# A helical minibinder against a Bacillota blue copper domain protein

The starting design is a 63-residue minibinder that lays two helices against its target, a blue (type 1) copper domain-containing protein from Bacillota.

Target: MAESPKNSALDEENTQGSQDPPDWSRRQFLFSVGAVTVAGLIGTFGGSTIARAMREVFGSQVETGNIPLYALDYYYIPNYMTWQVGDRITIAFRNRSQSHPGKYHEWVVGRHVNTENTVFGVETQDGFAEDFFDGVHVTLSNPRDVNNFVPNKAIVTYEGPKSLYNIADGGNFSPTLNPGGAVDITFTVPDKPGLWNYGCFVQHYEHYRMGMRGTINIVRA

Starting design: KQEQFMRLMEQFVDALQKVNAIQKRMAEAGGGGDGSDEDEAELARNAARVAQLKAQLRELRRQ

Helix 1 runs across target F58, P68 and Y70 toward the loop carrying R96 and Q98. Helix 2 meets the target helix around V57 and reaches the following loop at Q61 and E63. All structures and binding changes here are computed rather than measured, reflecting how a prediction rates each variant's interface.

Round 1. M6Q+E10V+R61T changes three interface residues: M6 rests on target P68, E10 bonds to target Y70 and R96, and R61 to target Q61 and E63. Computed binding goes down sharply, so the start remains the working design. The variant has no reliable placement, but removing two salt bridges at once is a plausible cause.

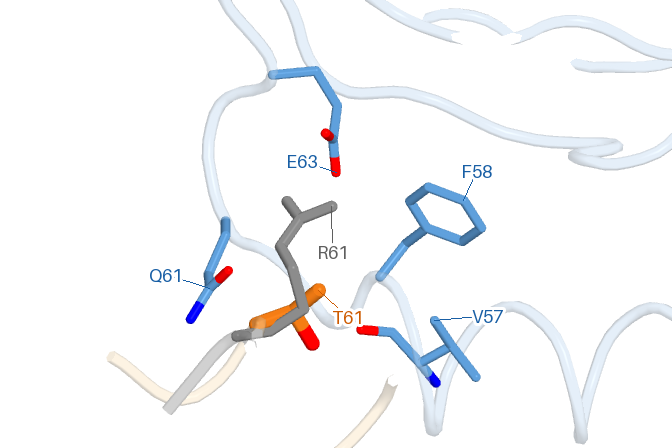
R61T overlaid on the earlier pose near target Q61 and E63, with the old side chain gray, the new one orange and target residues blue. The close-ups each come from a single predicted structure, whose polar contacts are dashed; only those that persist from model to model count as bonds in the text.

Round 2. N20Q+A55Q replaces one residue on each helix, neither in steady contact with the target. The variant ranks far better and becomes the working design. Q20 hydrogen-bonds to target Y75, and the binder shifts, bringing F5 onto target V57 and L16 onto target I50. Since Q55 finds no partner, glutamine's extra reach at position 20 is the likelier explanation, though it is not tested alone.

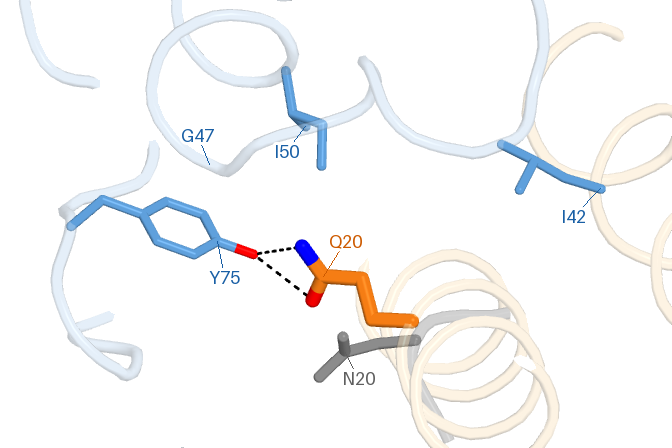
N20Q with target I42, G47, I50 and Y75.

Round 3. In M6Y+Q17Y, tyrosines replace M6, which lies on target N66 and P68, and Q17, which hydrogen-bonds to target R96 and touches L72 and Q98. The pair is predicted to be strongly deleterious and is dropped. No dependable pose emerges; either ring may be too bulky for its site.

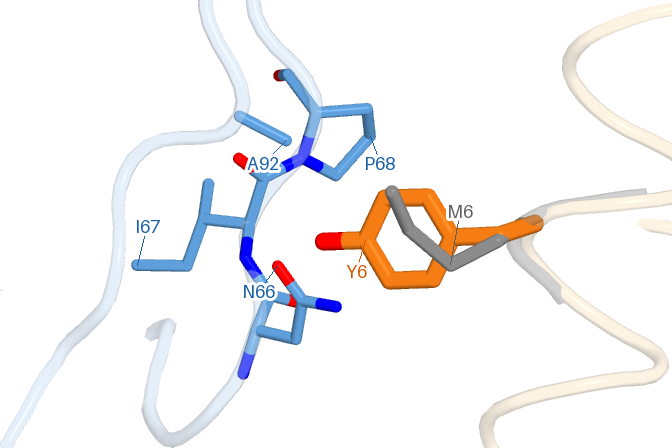
M6Y overlaid on the earlier pose beside target N66, I67 and P68.

Round 4. L57D+R58K alters helix 2, where L57 leans on target V57 and R58 forms a salt bridge with target E56. The modelled interface deteriorates badly, and the working design stands. The binder's position becomes uncertain. Lysine keeps the positive charge, so suspicion falls on the aspartate, a carboxylate facing a hydrophobic side chain.

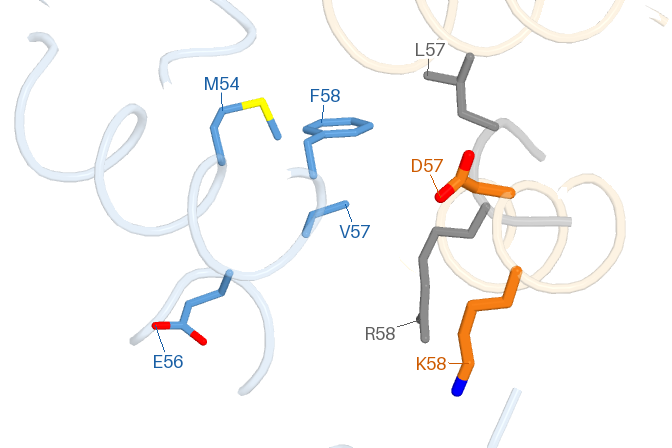
L57D+R58K with target M54, E56, V57 and F58.

Round 5. Q2N+D14E shortens the amide bonded to the backbone of target N66 and lengthens the acid paired with target R96. It is predicted to be neutral and is not kept. N2 preserves the hydrogen bond, while E14 loses the salt bridge, which suggests that this ion pair is dispensable.

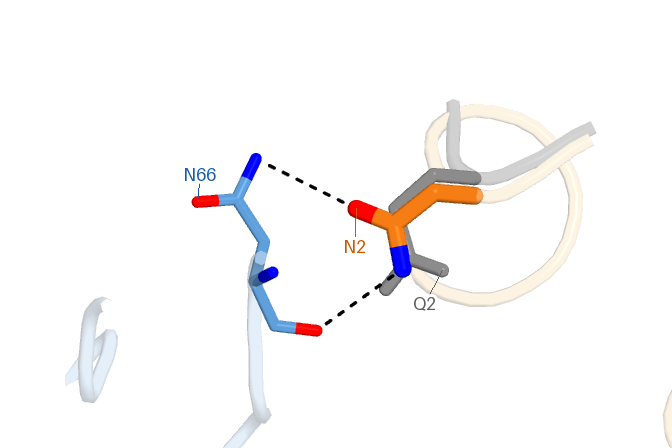
Q2N beside target N66.

Round 6. V13K+Q17E introduces charges where V13 contacts target Y70 and R96 and Q17 bonds to that arginine's backbone and side chain. The variant ranks far worse and is discarded. Its placement is unresolved, but lysine may be costly to bury, and glutamate lacks the amide's ability to donate a hydrogen bond.

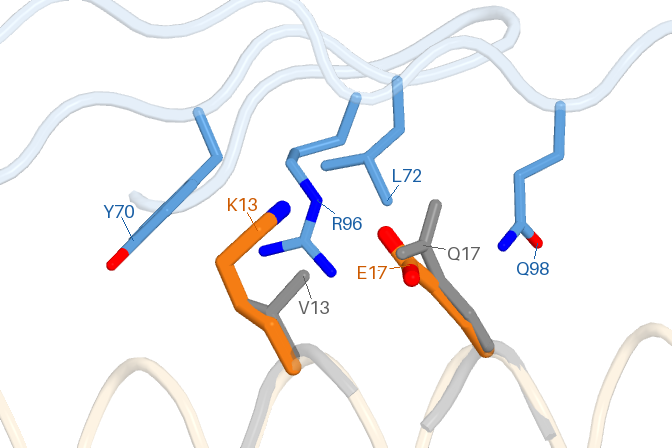
V13K+Q17E overlaid on the earlier pose among target Y70, L72, R96 and Q98.

Round 7. F5V+R61Q trims the ring that sits on target V57, F58 and P68, and removes the charge paired with target E63. Computed binding barely moves, and neither substitution is retained. V5 touches only target P68 and the salt bridge is gone, but the shifted binder bonds Q2 and Q20 to the backbones of target T64 and F45, respectively, perhaps compensating.

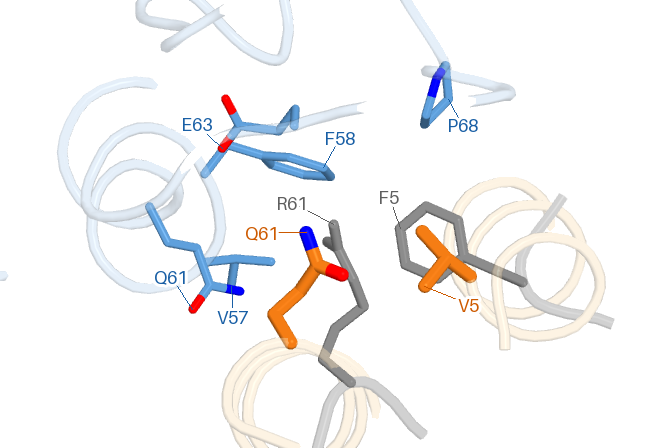
F5V+R61Q with target V57, F58, Q61, E63 and P68.

Round 8. F5R+L57P replaces two hydrophobic residues that both contact target V57. This is predicted to be severely damaging and is set aside. The binder cannot be placed with confidence. Arginine probably suits the nonpolar patch poorly, and proline may disrupt helix 2.

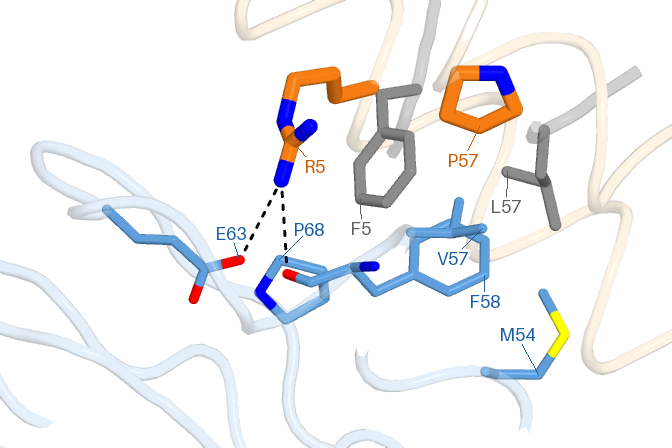
F5R+L57P with target M54, V57, F58 and P68.

Round 9. M6N+Q17N+K54H changes the methionine on target N66 and P68, the glutamine at target R96 and the lysine paired with target E56. The variant ranks about level, leaving the working design unchanged. In a shifted pose, N6 hydrogen-bonds to target N66, N17 keeps the backbone bond to target R96, and H54 bonds to the backbone of target A53. These polar contacts may offset what is lost.

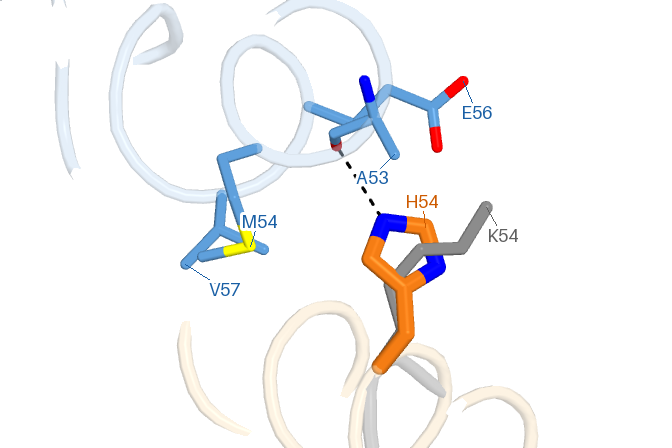
K54H near target A53 and E56, with the old binder overlaid on the new pose.

Round 10. D14E+A51L again lengthens the acid paired with target R96, and enlarges an alanine with no lasting target contact. Both are predicted to be tolerated, without gain, and are left behind. The pose shifts, yet neither new side chain engages the target, again suggesting that the D14 salt bridge contributes little.

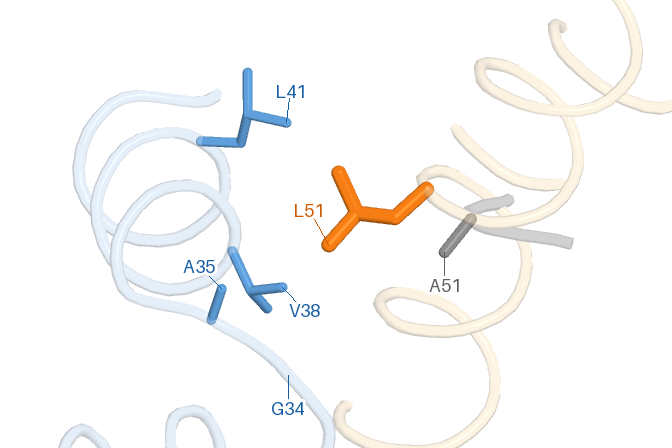
A51L with target G34, A35, V38 and L41.

Round 11. M26R+L57D replaces a methionine lacking a steady partner and the leucine on target V57. Computed binding falls steeply, and the pair is rejected. There is no trustworthy pose to inspect, but a second large loss involving L57D strengthens the inference that this site needs a nonpolar residue.

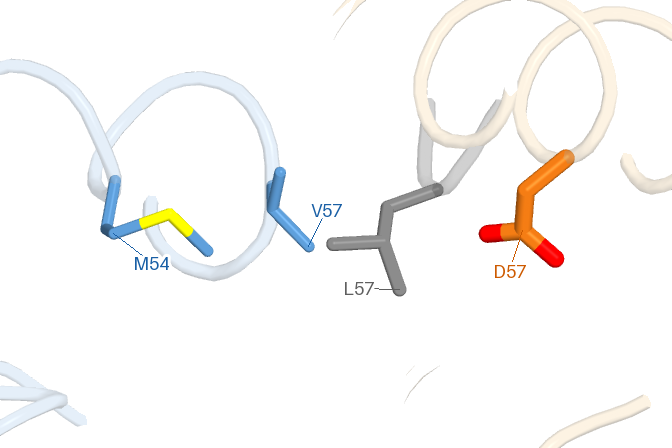
L57D overlaid on the earlier pose beside target M54 and V57.

Round 12. A48Q+K54H changes an alanine with no steady contact and the lysine salt-bridged to target E56. The modelled interface improves, making this the working design. H54 bonds to the backbone of target A53 and rests against target E56, while a shift brings M6 onto target I67. Q48 stays unengaged, so histidine looks the likelier contributor, although it brings no net gain alongside the substitutions of round 9.

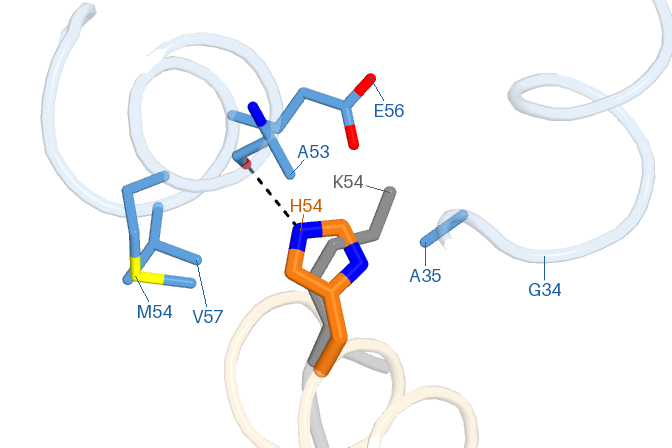
K54H with target A53, M54, E56 and V57.

Round 13. In M9L+Q20Y, the outgoing methionine contacts target M54, F58, P68 and Y70, and the glutamine touches target F45 and bonds to target Y75. The variant ranks far worse and is not adopted. The binder shifts, L9 no longer reaches target M54, and Y20 meets only target Q98. Losing contacts at both sites may explain the drop, but their shares cannot be separated.

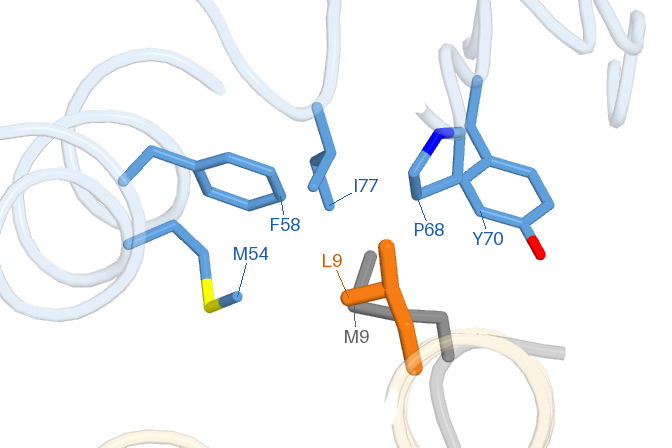
M9L among target M54, F58, P68 and Y70.

Round 14. M6N+M9L replaces both methionines around target P68. Computed binding is essentially unchanged, and the working design stays. N6 bonds to the backbone of target N66, L9 again misses target M54, and E10 loses its hydrogen bonds to target Y70. Leucine thus seems acceptable here, implicating the tyrosine or the combination in round 13.

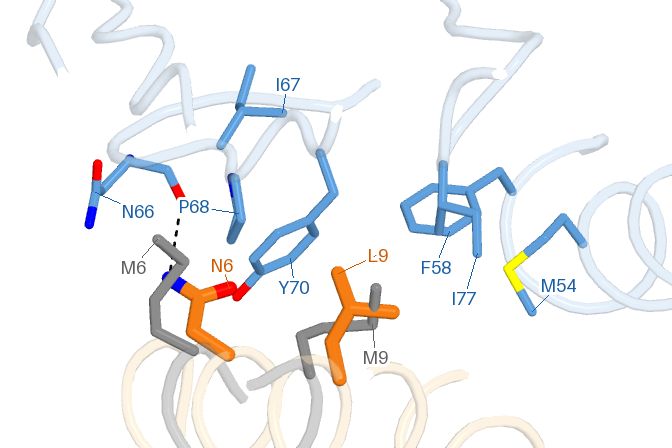
M6N+M9L with target M54, F58, N66, P68 and Y70.

Round 15. M6Y+E10R+Q17G enlarges the residue lying along target N66 to P68, reverses the charge paired with target R96, and removes another side chain bonded to that arginine. The set is predicted to be highly deleterious and is dropped. Y6 gains a hydrogen bond to target E63, but R10 retains only contact with target Y70, and G17 just grazes target Q98. Losing both holds on target R96, with possible charge repulsion, probably outweighs the new packing elsewhere.

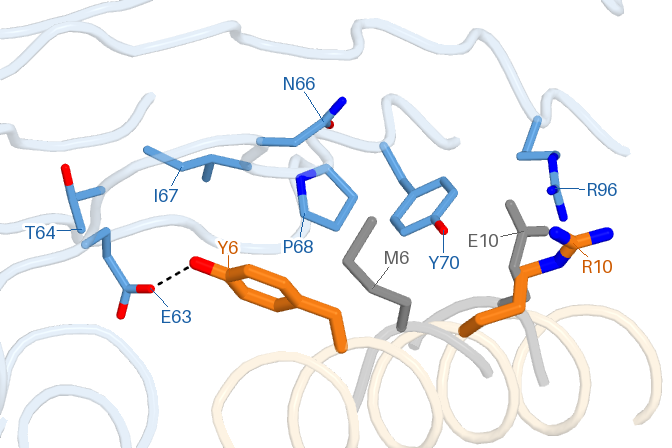
M6Y+E10R with target E63, I67, P68, Y70 and R96.

Round 16. Q17L+Q20Y+L53A replaces the glutamines bonded to target R96 and Y75, plus a leucine without steady target contact. Computed binding goes up, and all three enter the working design. L17 lies against target R96, while Y20 hydrogen-bonds to target Y75 and the F45 backbone. In the shifted pose, binder Y20, A47 and V50 all press on target F45. The contrast with round 13 suggests that tyrosine fits only when its neighbours allow this arrangement.

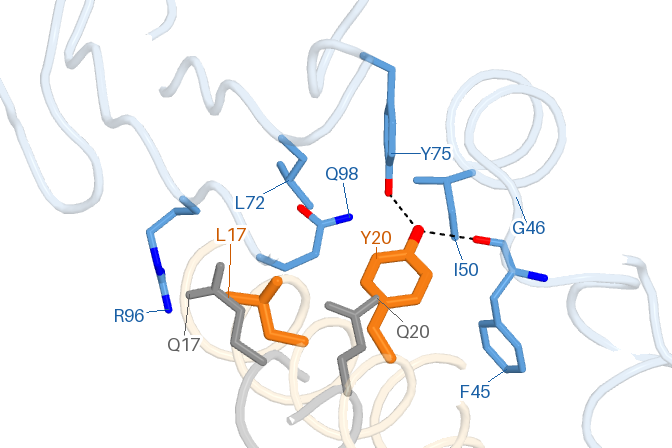
Q17L+Q20Y with target F45, Y75, R96 and Q98.

Round 17. L17W+Y20V+R58H exchanges the leucine on target R96, the tyrosine bridging target F45 and Y75, and the arginine paired with target E56. The modelled interface deteriorates greatly, so none is kept. W17 engages target R96 and Q98, but V20 touches only the latter, and H58 makes no salt bridge. Tryptophan's added contacts apparently cannot cover these losses.

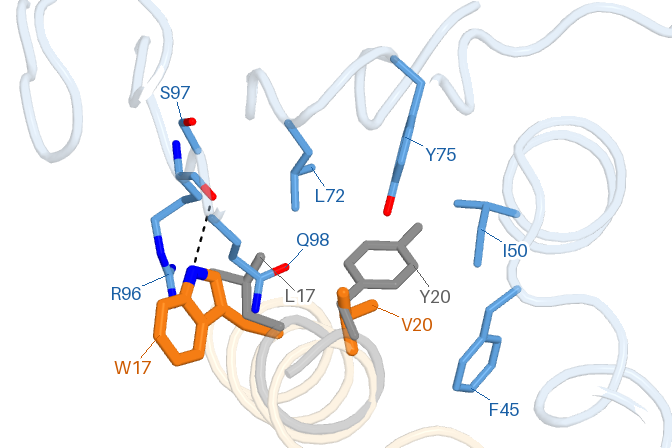
L17W+Y20V with target F45, Y75, R96 and Q98.

Round 18. F5Y+L17R+E40D adds a hydroxyl to the ring on target V57, F58 and P68, replaces the leucine on target R96, and shortens an acid with no steady partner. The variant ranks far worse and is discarded. Without a credible pose the cause is uncertain, though repulsion between arginines and a buried hydroxyl are both candidates.

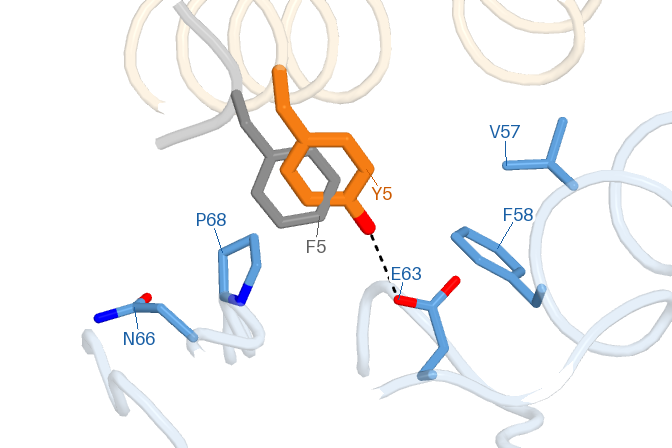
F5Y with target V57, F58 and P68.

The best design overall comes from round 16. It carries Q17L+N20Y+A48Q+L53A+K54H+A55Q relative to the start, ranks far better, and has a confidently predicted interface.

Final design: KQEQFMRLMEQFVDALLKVYAIQKRMAEAGGGGDGSDEDEAELARNAQRVAQAHQQLRELRRQ

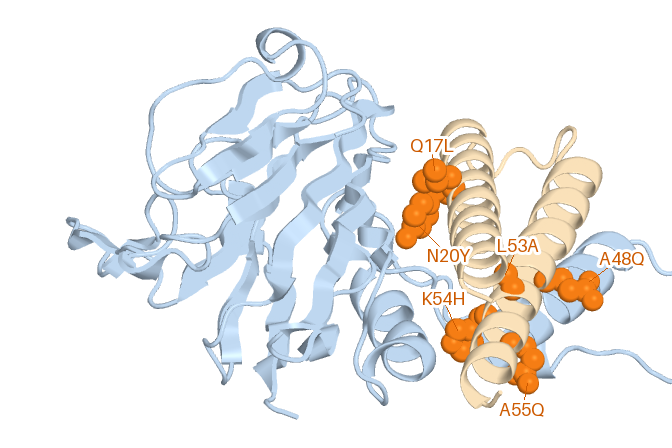
The final complex, with the target pale blue, the binder pale orange and side chains that differ from the start as orange spheres.

The predictions favor a hydrophobic face on helix 1, with F5, M9, F12, V13 and L16 covering the target from P68 and Y70 across F58 and M54 to I50, backed by binder L57 on target V57. Valine at binder position 5, asparagine at 6 and leucine at 9 are tolerated in some combinations.

Around that face, they favor glutamine or tyrosine at 20 hydrogen-bonding to target Y75, the tyrosine only when accompanied by L17 and A53, and histidine at 54 reaching the backbone of target A53. Binder E10 and R58 are best left paired with target R96 and E56, although neither is tested alone, while the salt bridges from binder D14 and R61 appear expendable.

They disfavor combinations that put charge at binder positions 5, 13, 17 or 57, proline at 57, glycine at 17, or large aromatic rings at 6 or 17. Every round changes several residues, so each preference is an inference that may depend on its neighbours.